Biochemist: The target is a phage head closure protein, and the binder is a nanobody.

Target sequence: MKAGQLRDRITILKREITQKPHGGEKYSWKDFITVRATVKFASGKYEETNMEYAHNQVNKVTIYYRSAIKREMRVRYNNEVYQINSINPDQANNMMTLTIELVNE

Starting nanobody: EVQLVESGGGVVQPGGSLRLSCAASGFTFDDYSMYWYRQAAGIERELIASILFGGTTKYVDSVKGRFTISRDNSENTMYLQMNSLRAEDTGLYYCAASEEDIADPGLSHYIDYWGQGTLVTVSS

Where do they meet?

Structural biologist: Mainly along the target's strand from D31 to R36 and its loop from R66 to A68, with R9 alongside. The nanobody's CDR3 makes most of the contacts, while its F53, in CDR2, rests against target R9. Numbering is sequential along each chain. All structures and outcomes here are computed rather than measured, so real binding may differ.

Biochemist: Taking the best design so far as the parent sequence each time, is the nanobody edit Y110D likely to hurt the interaction?

Structural biologist: Yes, it is predicted to hurt badly. Binder Y110 lies against target R66 and A68 and hydrogen-bonds to the backbone of S67 and A68. With aspartate there is no reliable pose, perhaps because it is too short to span that loop.

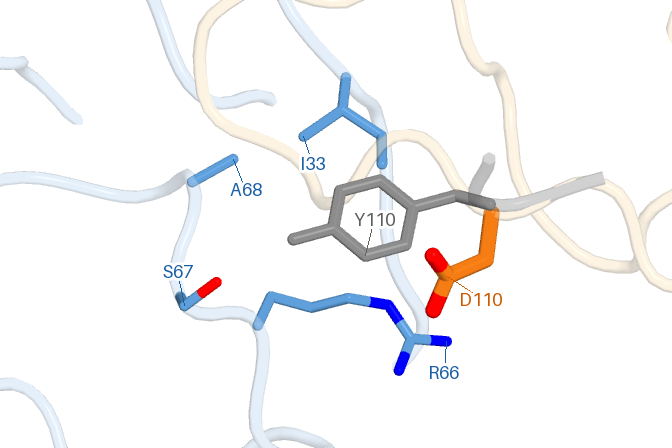
Y110D laid onto the parent's pose, with the old side chain gray, the new one orange, and target I33, R66, S67 and A68 blue. The close-ups each come from a single predicted structure, whose polar contacts are dashed; a bond that most other predictions lack is treated as absent in the text.

Biochemist: Would D104V help or hurt?

Structural biologist: It should hurt a great deal. Binder D104 touches target F32 and shares a backbone hydrogen bond with it. The variant cannot be placed with confidence; branched valine may disfavor the loop shape behind that pairing.

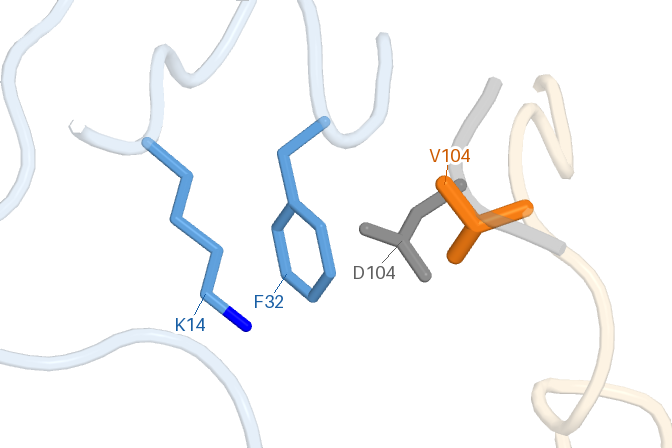
D104V beside target K14 and F32.

Biochemist: How does L107S affect recognition of the target?

Structural biologist: Predicted recognition suffers severely. Binder L107 nestles against target F32 and I33, and with serine the pose becomes uncertain. A small polar group probably covers this hydrophobic patch poorly.

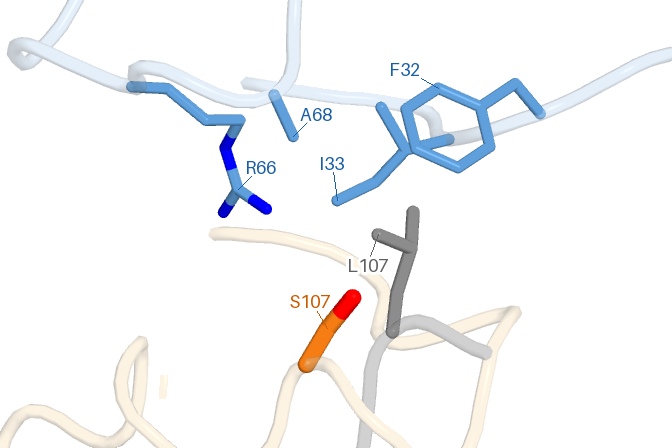
L107S with target F32, I33, R66 and A68.

Biochemist: L107Y: keep or toss?

Structural biologist: Toss; modelled binding is far worse. Leucine's fit against target F32 and I33 gives way to no dependable arrangement. Tyrosine offers plenty of nonpolar surface, but may be too bulky here.

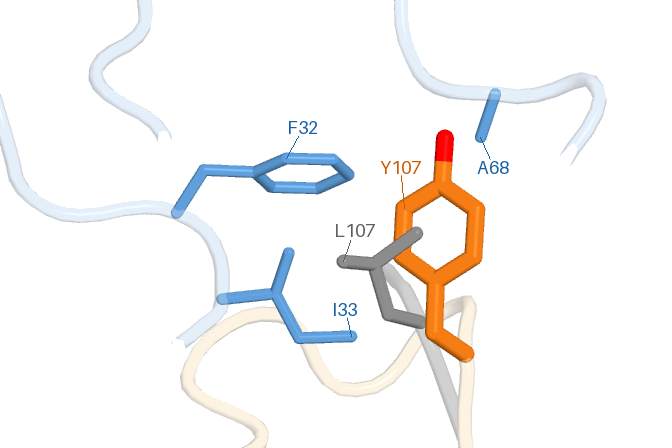
L107Y near target F32, I33 and A68.

Biochemist: Could Y110P weaken the interaction?

Structural biologist: Yes, a sharp weakening is expected, with no convincing pose. Proline has neither tyrosine's ring to lay against target R66 and A68 nor a donor for the loop's backbone, and it may also kink CDR3.

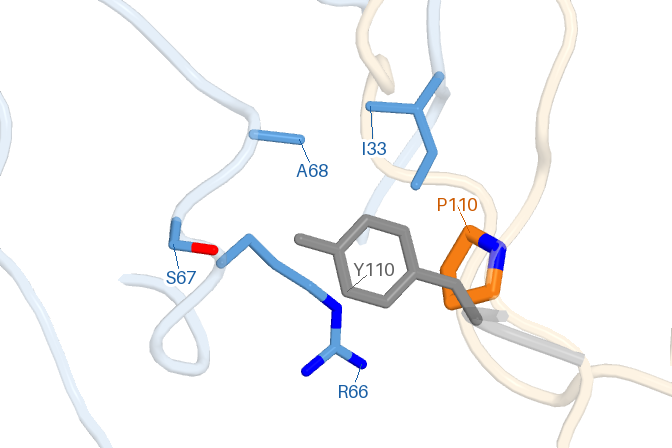
Y110P laid onto the parent's pose, with target I33, R66, S67 and A68.

Biochemist: Is D101L likely to do harm?

Structural biologist: Yes, considerable harm is predicted. Binder D101 sits against target T34, paired backbone to backbone, whereas the variant's placement is unclear. Leucine has the same backbone groups, so I infer that the aspartate side chain helps support this geometry.

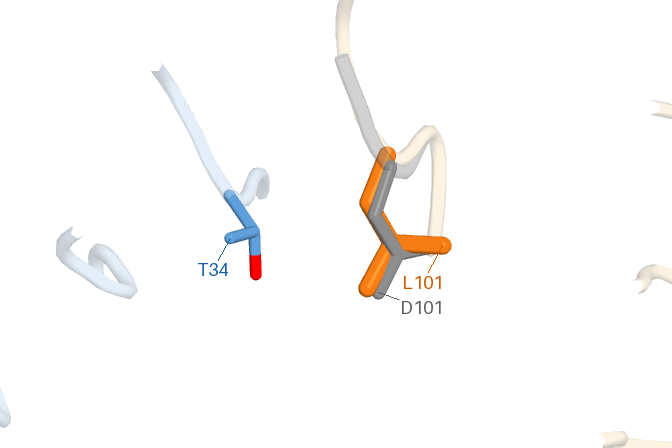
D101L next to target T34.

Biochemist: Does Y110L help or hurt?

Structural biologist: It hurts greatly in the prediction, leaving no trustworthy pose. Leucine is hydrophobic, but its side chain cannot replace tyrosine's hydrogen bonds to target S67 and A68, which may be the problem.

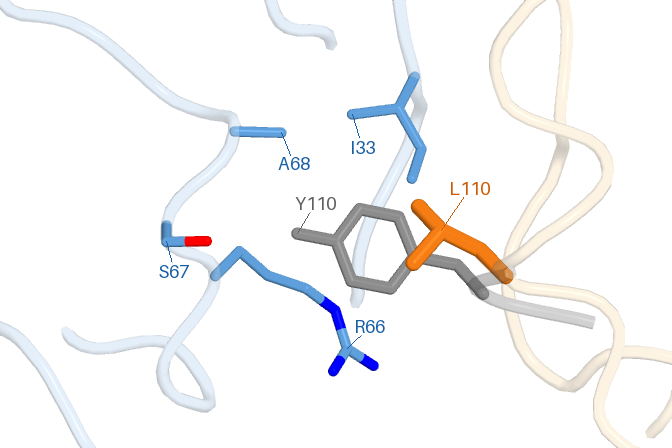
Y110L with target I33, R66, S67 and A68.

Biochemist: What does E100D do to recognition?

Structural biologist: Predicted recognition improves greatly, and this variant becomes the parent sequence. Binder E100 contacts target I33 and V35 and forms a salt bridge with R66. Aspartate keeps I33 and the bridge but gives up V35, and binder E99 loses its backbone hydrogen bond to target R9. Those losses don't explain the gain; possibly the shorter acid holds the bridge with less flexibility.

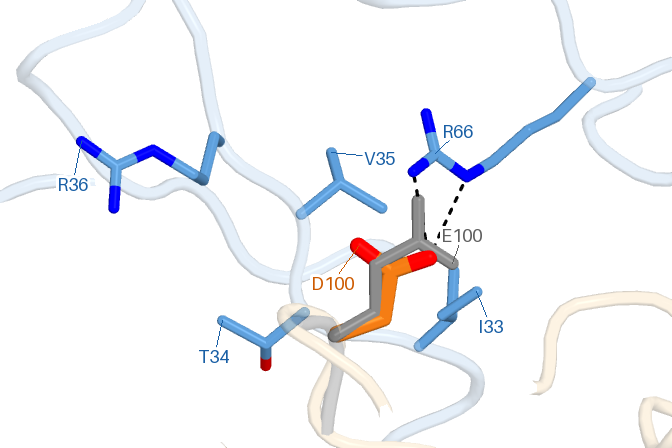
E100D among target I33, T34, V35, R36 and R66.

Biochemist: Keep or toss L107W?

Structural biologist: Toss; expected binding falls steeply. Where leucine meets target F32 and I33, the large indole probably struggles to fit, and no clear pose emerges.

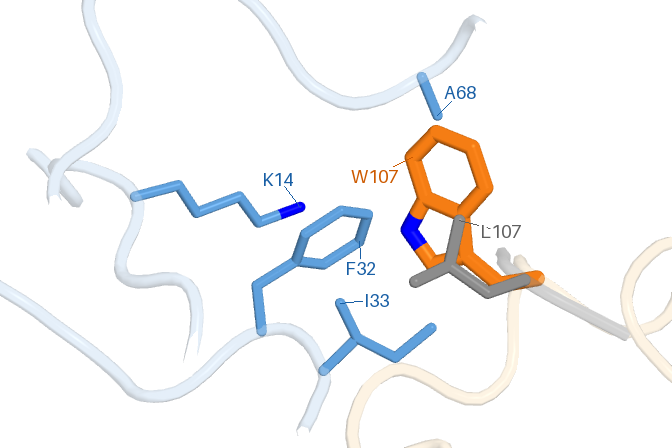
L107W with target K14, F32, I33 and A68.

Biochemist: With D100 in the binder, could Y110L weaken the interaction?

Structural biologist: Yes, it should weaken it drastically. In this parent sequence, Y110 reaches target I33 as well as the R66 to A68 loop. Leucine only grazes I33, losing both the packing and the hydrogen bonds at the loop.

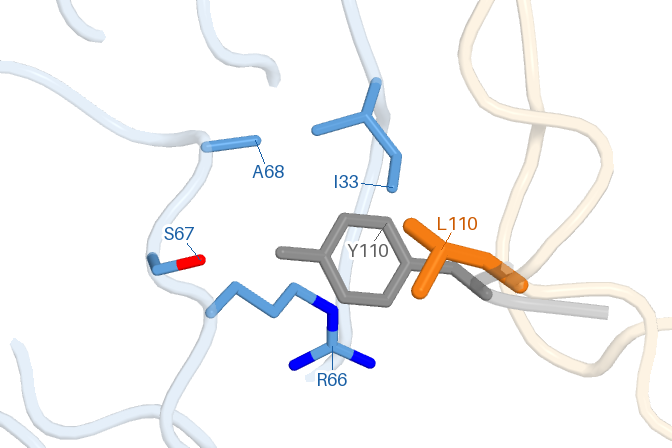
Y110L in the D100 binder, beside target I33, R66, S67 and A68.

Biochemist: Is Y110E likely to hurt?

Structural biologist: Yes, predicted binding is much poorer. An acid might seem suited to target R66, but the variant has no credible pose. Charge apparently cannot substitute for tyrosine's ring and its hydrogen bonds to the target backbone.

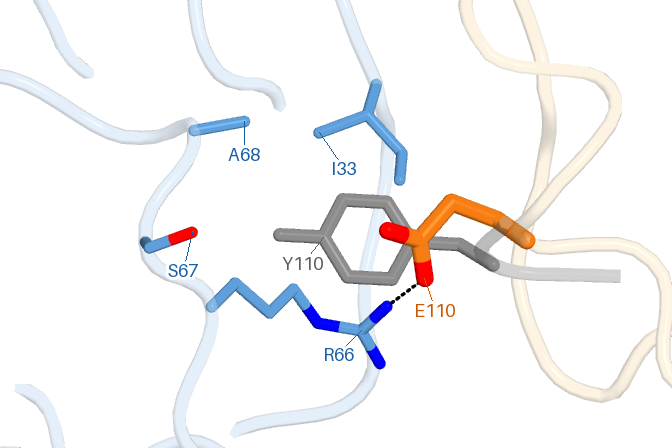
Y110E near target I33, R66, S67 and A68.

Biochemist: Would L107F help or hurt?

Structural biologist: It should hurt substantially. Leucine's contact with target F32 and I33 again gives way to an uncertain placement. With serine, tyrosine and tryptophan also faring poorly, the position seems to select for size and shape as well as hydrophobicity.

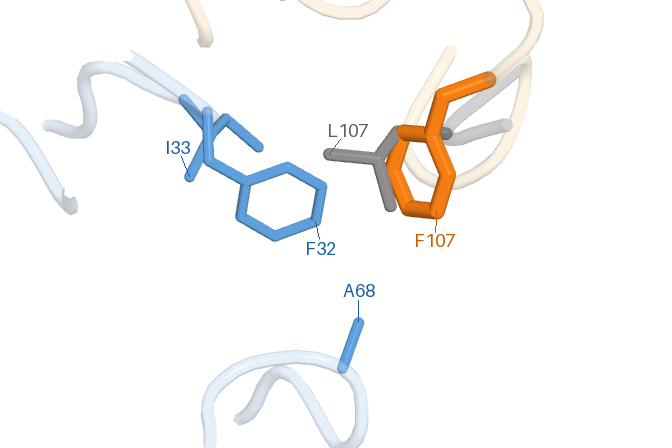
L107F beside target F32, I33 and A68.

Biochemist: How does recognition respond to D104N?

Structural biologist: It suffers heavily in the model. Asparagine still touches target F32 and hydrogen-bonds to its backbone, but binder residues 103 and 104 both lose their own backbone pairing with F32. Binder E99 regains its bond to target R9, evidently too little compensation. Aspartate may help hold CDR3 in register with the strand.

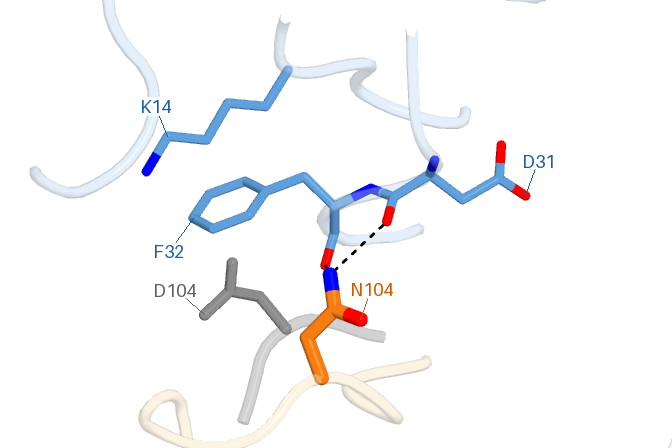
D104N with target K14, D31 and F32.

Biochemist: And A103F, keep or toss?

Structural biologist: Keep; predicted binding improves markedly, so it joins E100D in the parent sequence. Phenylalanine retains alanine's contacts with target D31 and F32, including the backbone bond to F32, and extends to I33, which binder I102 stops touching. The ring plausibly covers this hydrophobic stretch more fully.

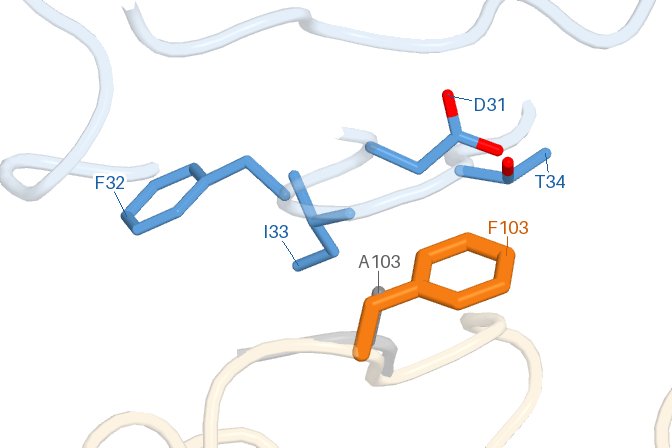
A103F alongside target D31, F32, I33 and T34.

Biochemist: With F103 in the binder too, could Y110L weaken the interaction?

Structural biologist: Yes, it is expected to weaken it. Leucine leans on target R66 but loses I33, A68 and the hydrogen bonds to the loop. Binder E99 also stops packing against target R36. The penalty is milder than before, perhaps because F103 steadies the interface.

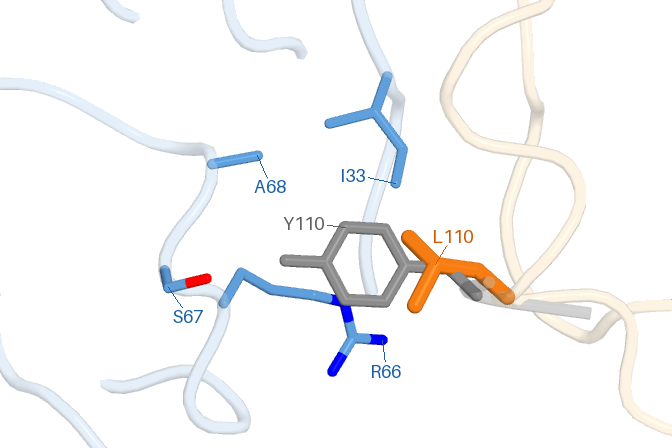
Y110L in the E100D/A103F binder, with target I33, R66, S67 and A68.

Biochemist: Is D104K likely to hurt the interaction?

Structural biologist: Yes, a large loss is predicted. Lysine stays against target F32 and gains a salt bridge to target E16, but the backbone bond to F32 goes, as does binder E99's packing against target R36. As with asparagine, the lost pairing seems to outweigh the new contact.

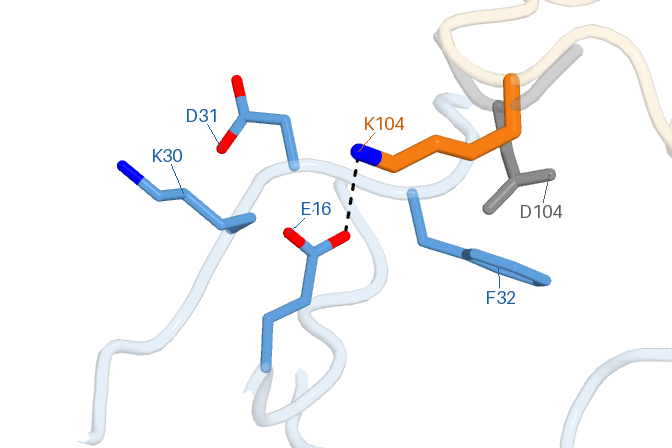
D104K among target E16, K30, D31 and F32.

Biochemist: Would F103K help or hurt?

Structural biologist: It should hurt a lot. Lysine preserves the contacts with target D31 and F32, backbone bond included, and adds a salt bridge to D31, but loses I33. An exposed ion pair is probably worth less here than the ring's hydrophobic cover.

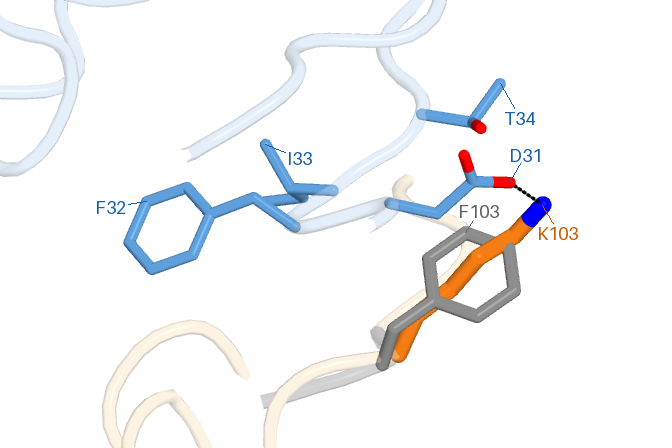
F103K beside target D31, F32, I33 and T34.

Biochemist: Which variant ranks best overall?

Structural biologist: E100D/A103F, predicted to bind far better than the start, with a confidently modelled interface. In its final model, binder E99 bonds through its backbone to target R9, and both E99 and the binder's own D31, in CDR1, form salt bridges with target R36.

Its sequence: EVQLVESGGGVVQPGGSLRLSCAASGFTFDDYSMYWYRQAAGIERELIASILFGGTTKYVDSVKGRFTISRDNSENTMYLQMNSLRAEDTGLYYCAASEDDIFDPGLSHYIDYWGQGTLVTVSS

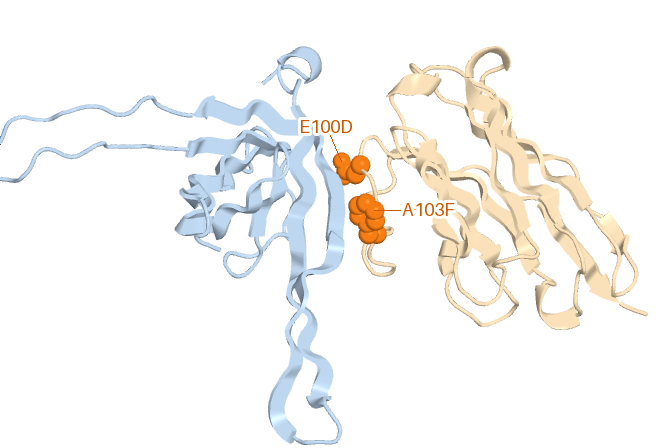
The whole E100D/A103F complex, with the target pale blue, the binder pale orange and the changed side chains as orange spheres.

Biochemist: So what does this target want from a binder?

Structural biologist: The predictions favor a CDR3 that pairs its backbone with target F32 and T34 and covers the hydrophobic surface of F32 and I33. On the binder, that means aspartates at 101 and 104 along the strand, phenylalanine at 103 and leucine at 107. At the target's loop, they favor a short acid at binder position 100 facing R66, and tyrosine at 110 to supply both packing and hydrogen bonds.

They argue against serine or aromatics at 107, leucine at 101, and acids, proline or leucine at 110. At 104, even conservative asparagine is disfavored, as are valine and lysine. Nor do they reward a new salt bridge that comes at the cost of backbone pairing or hydrophobic contact.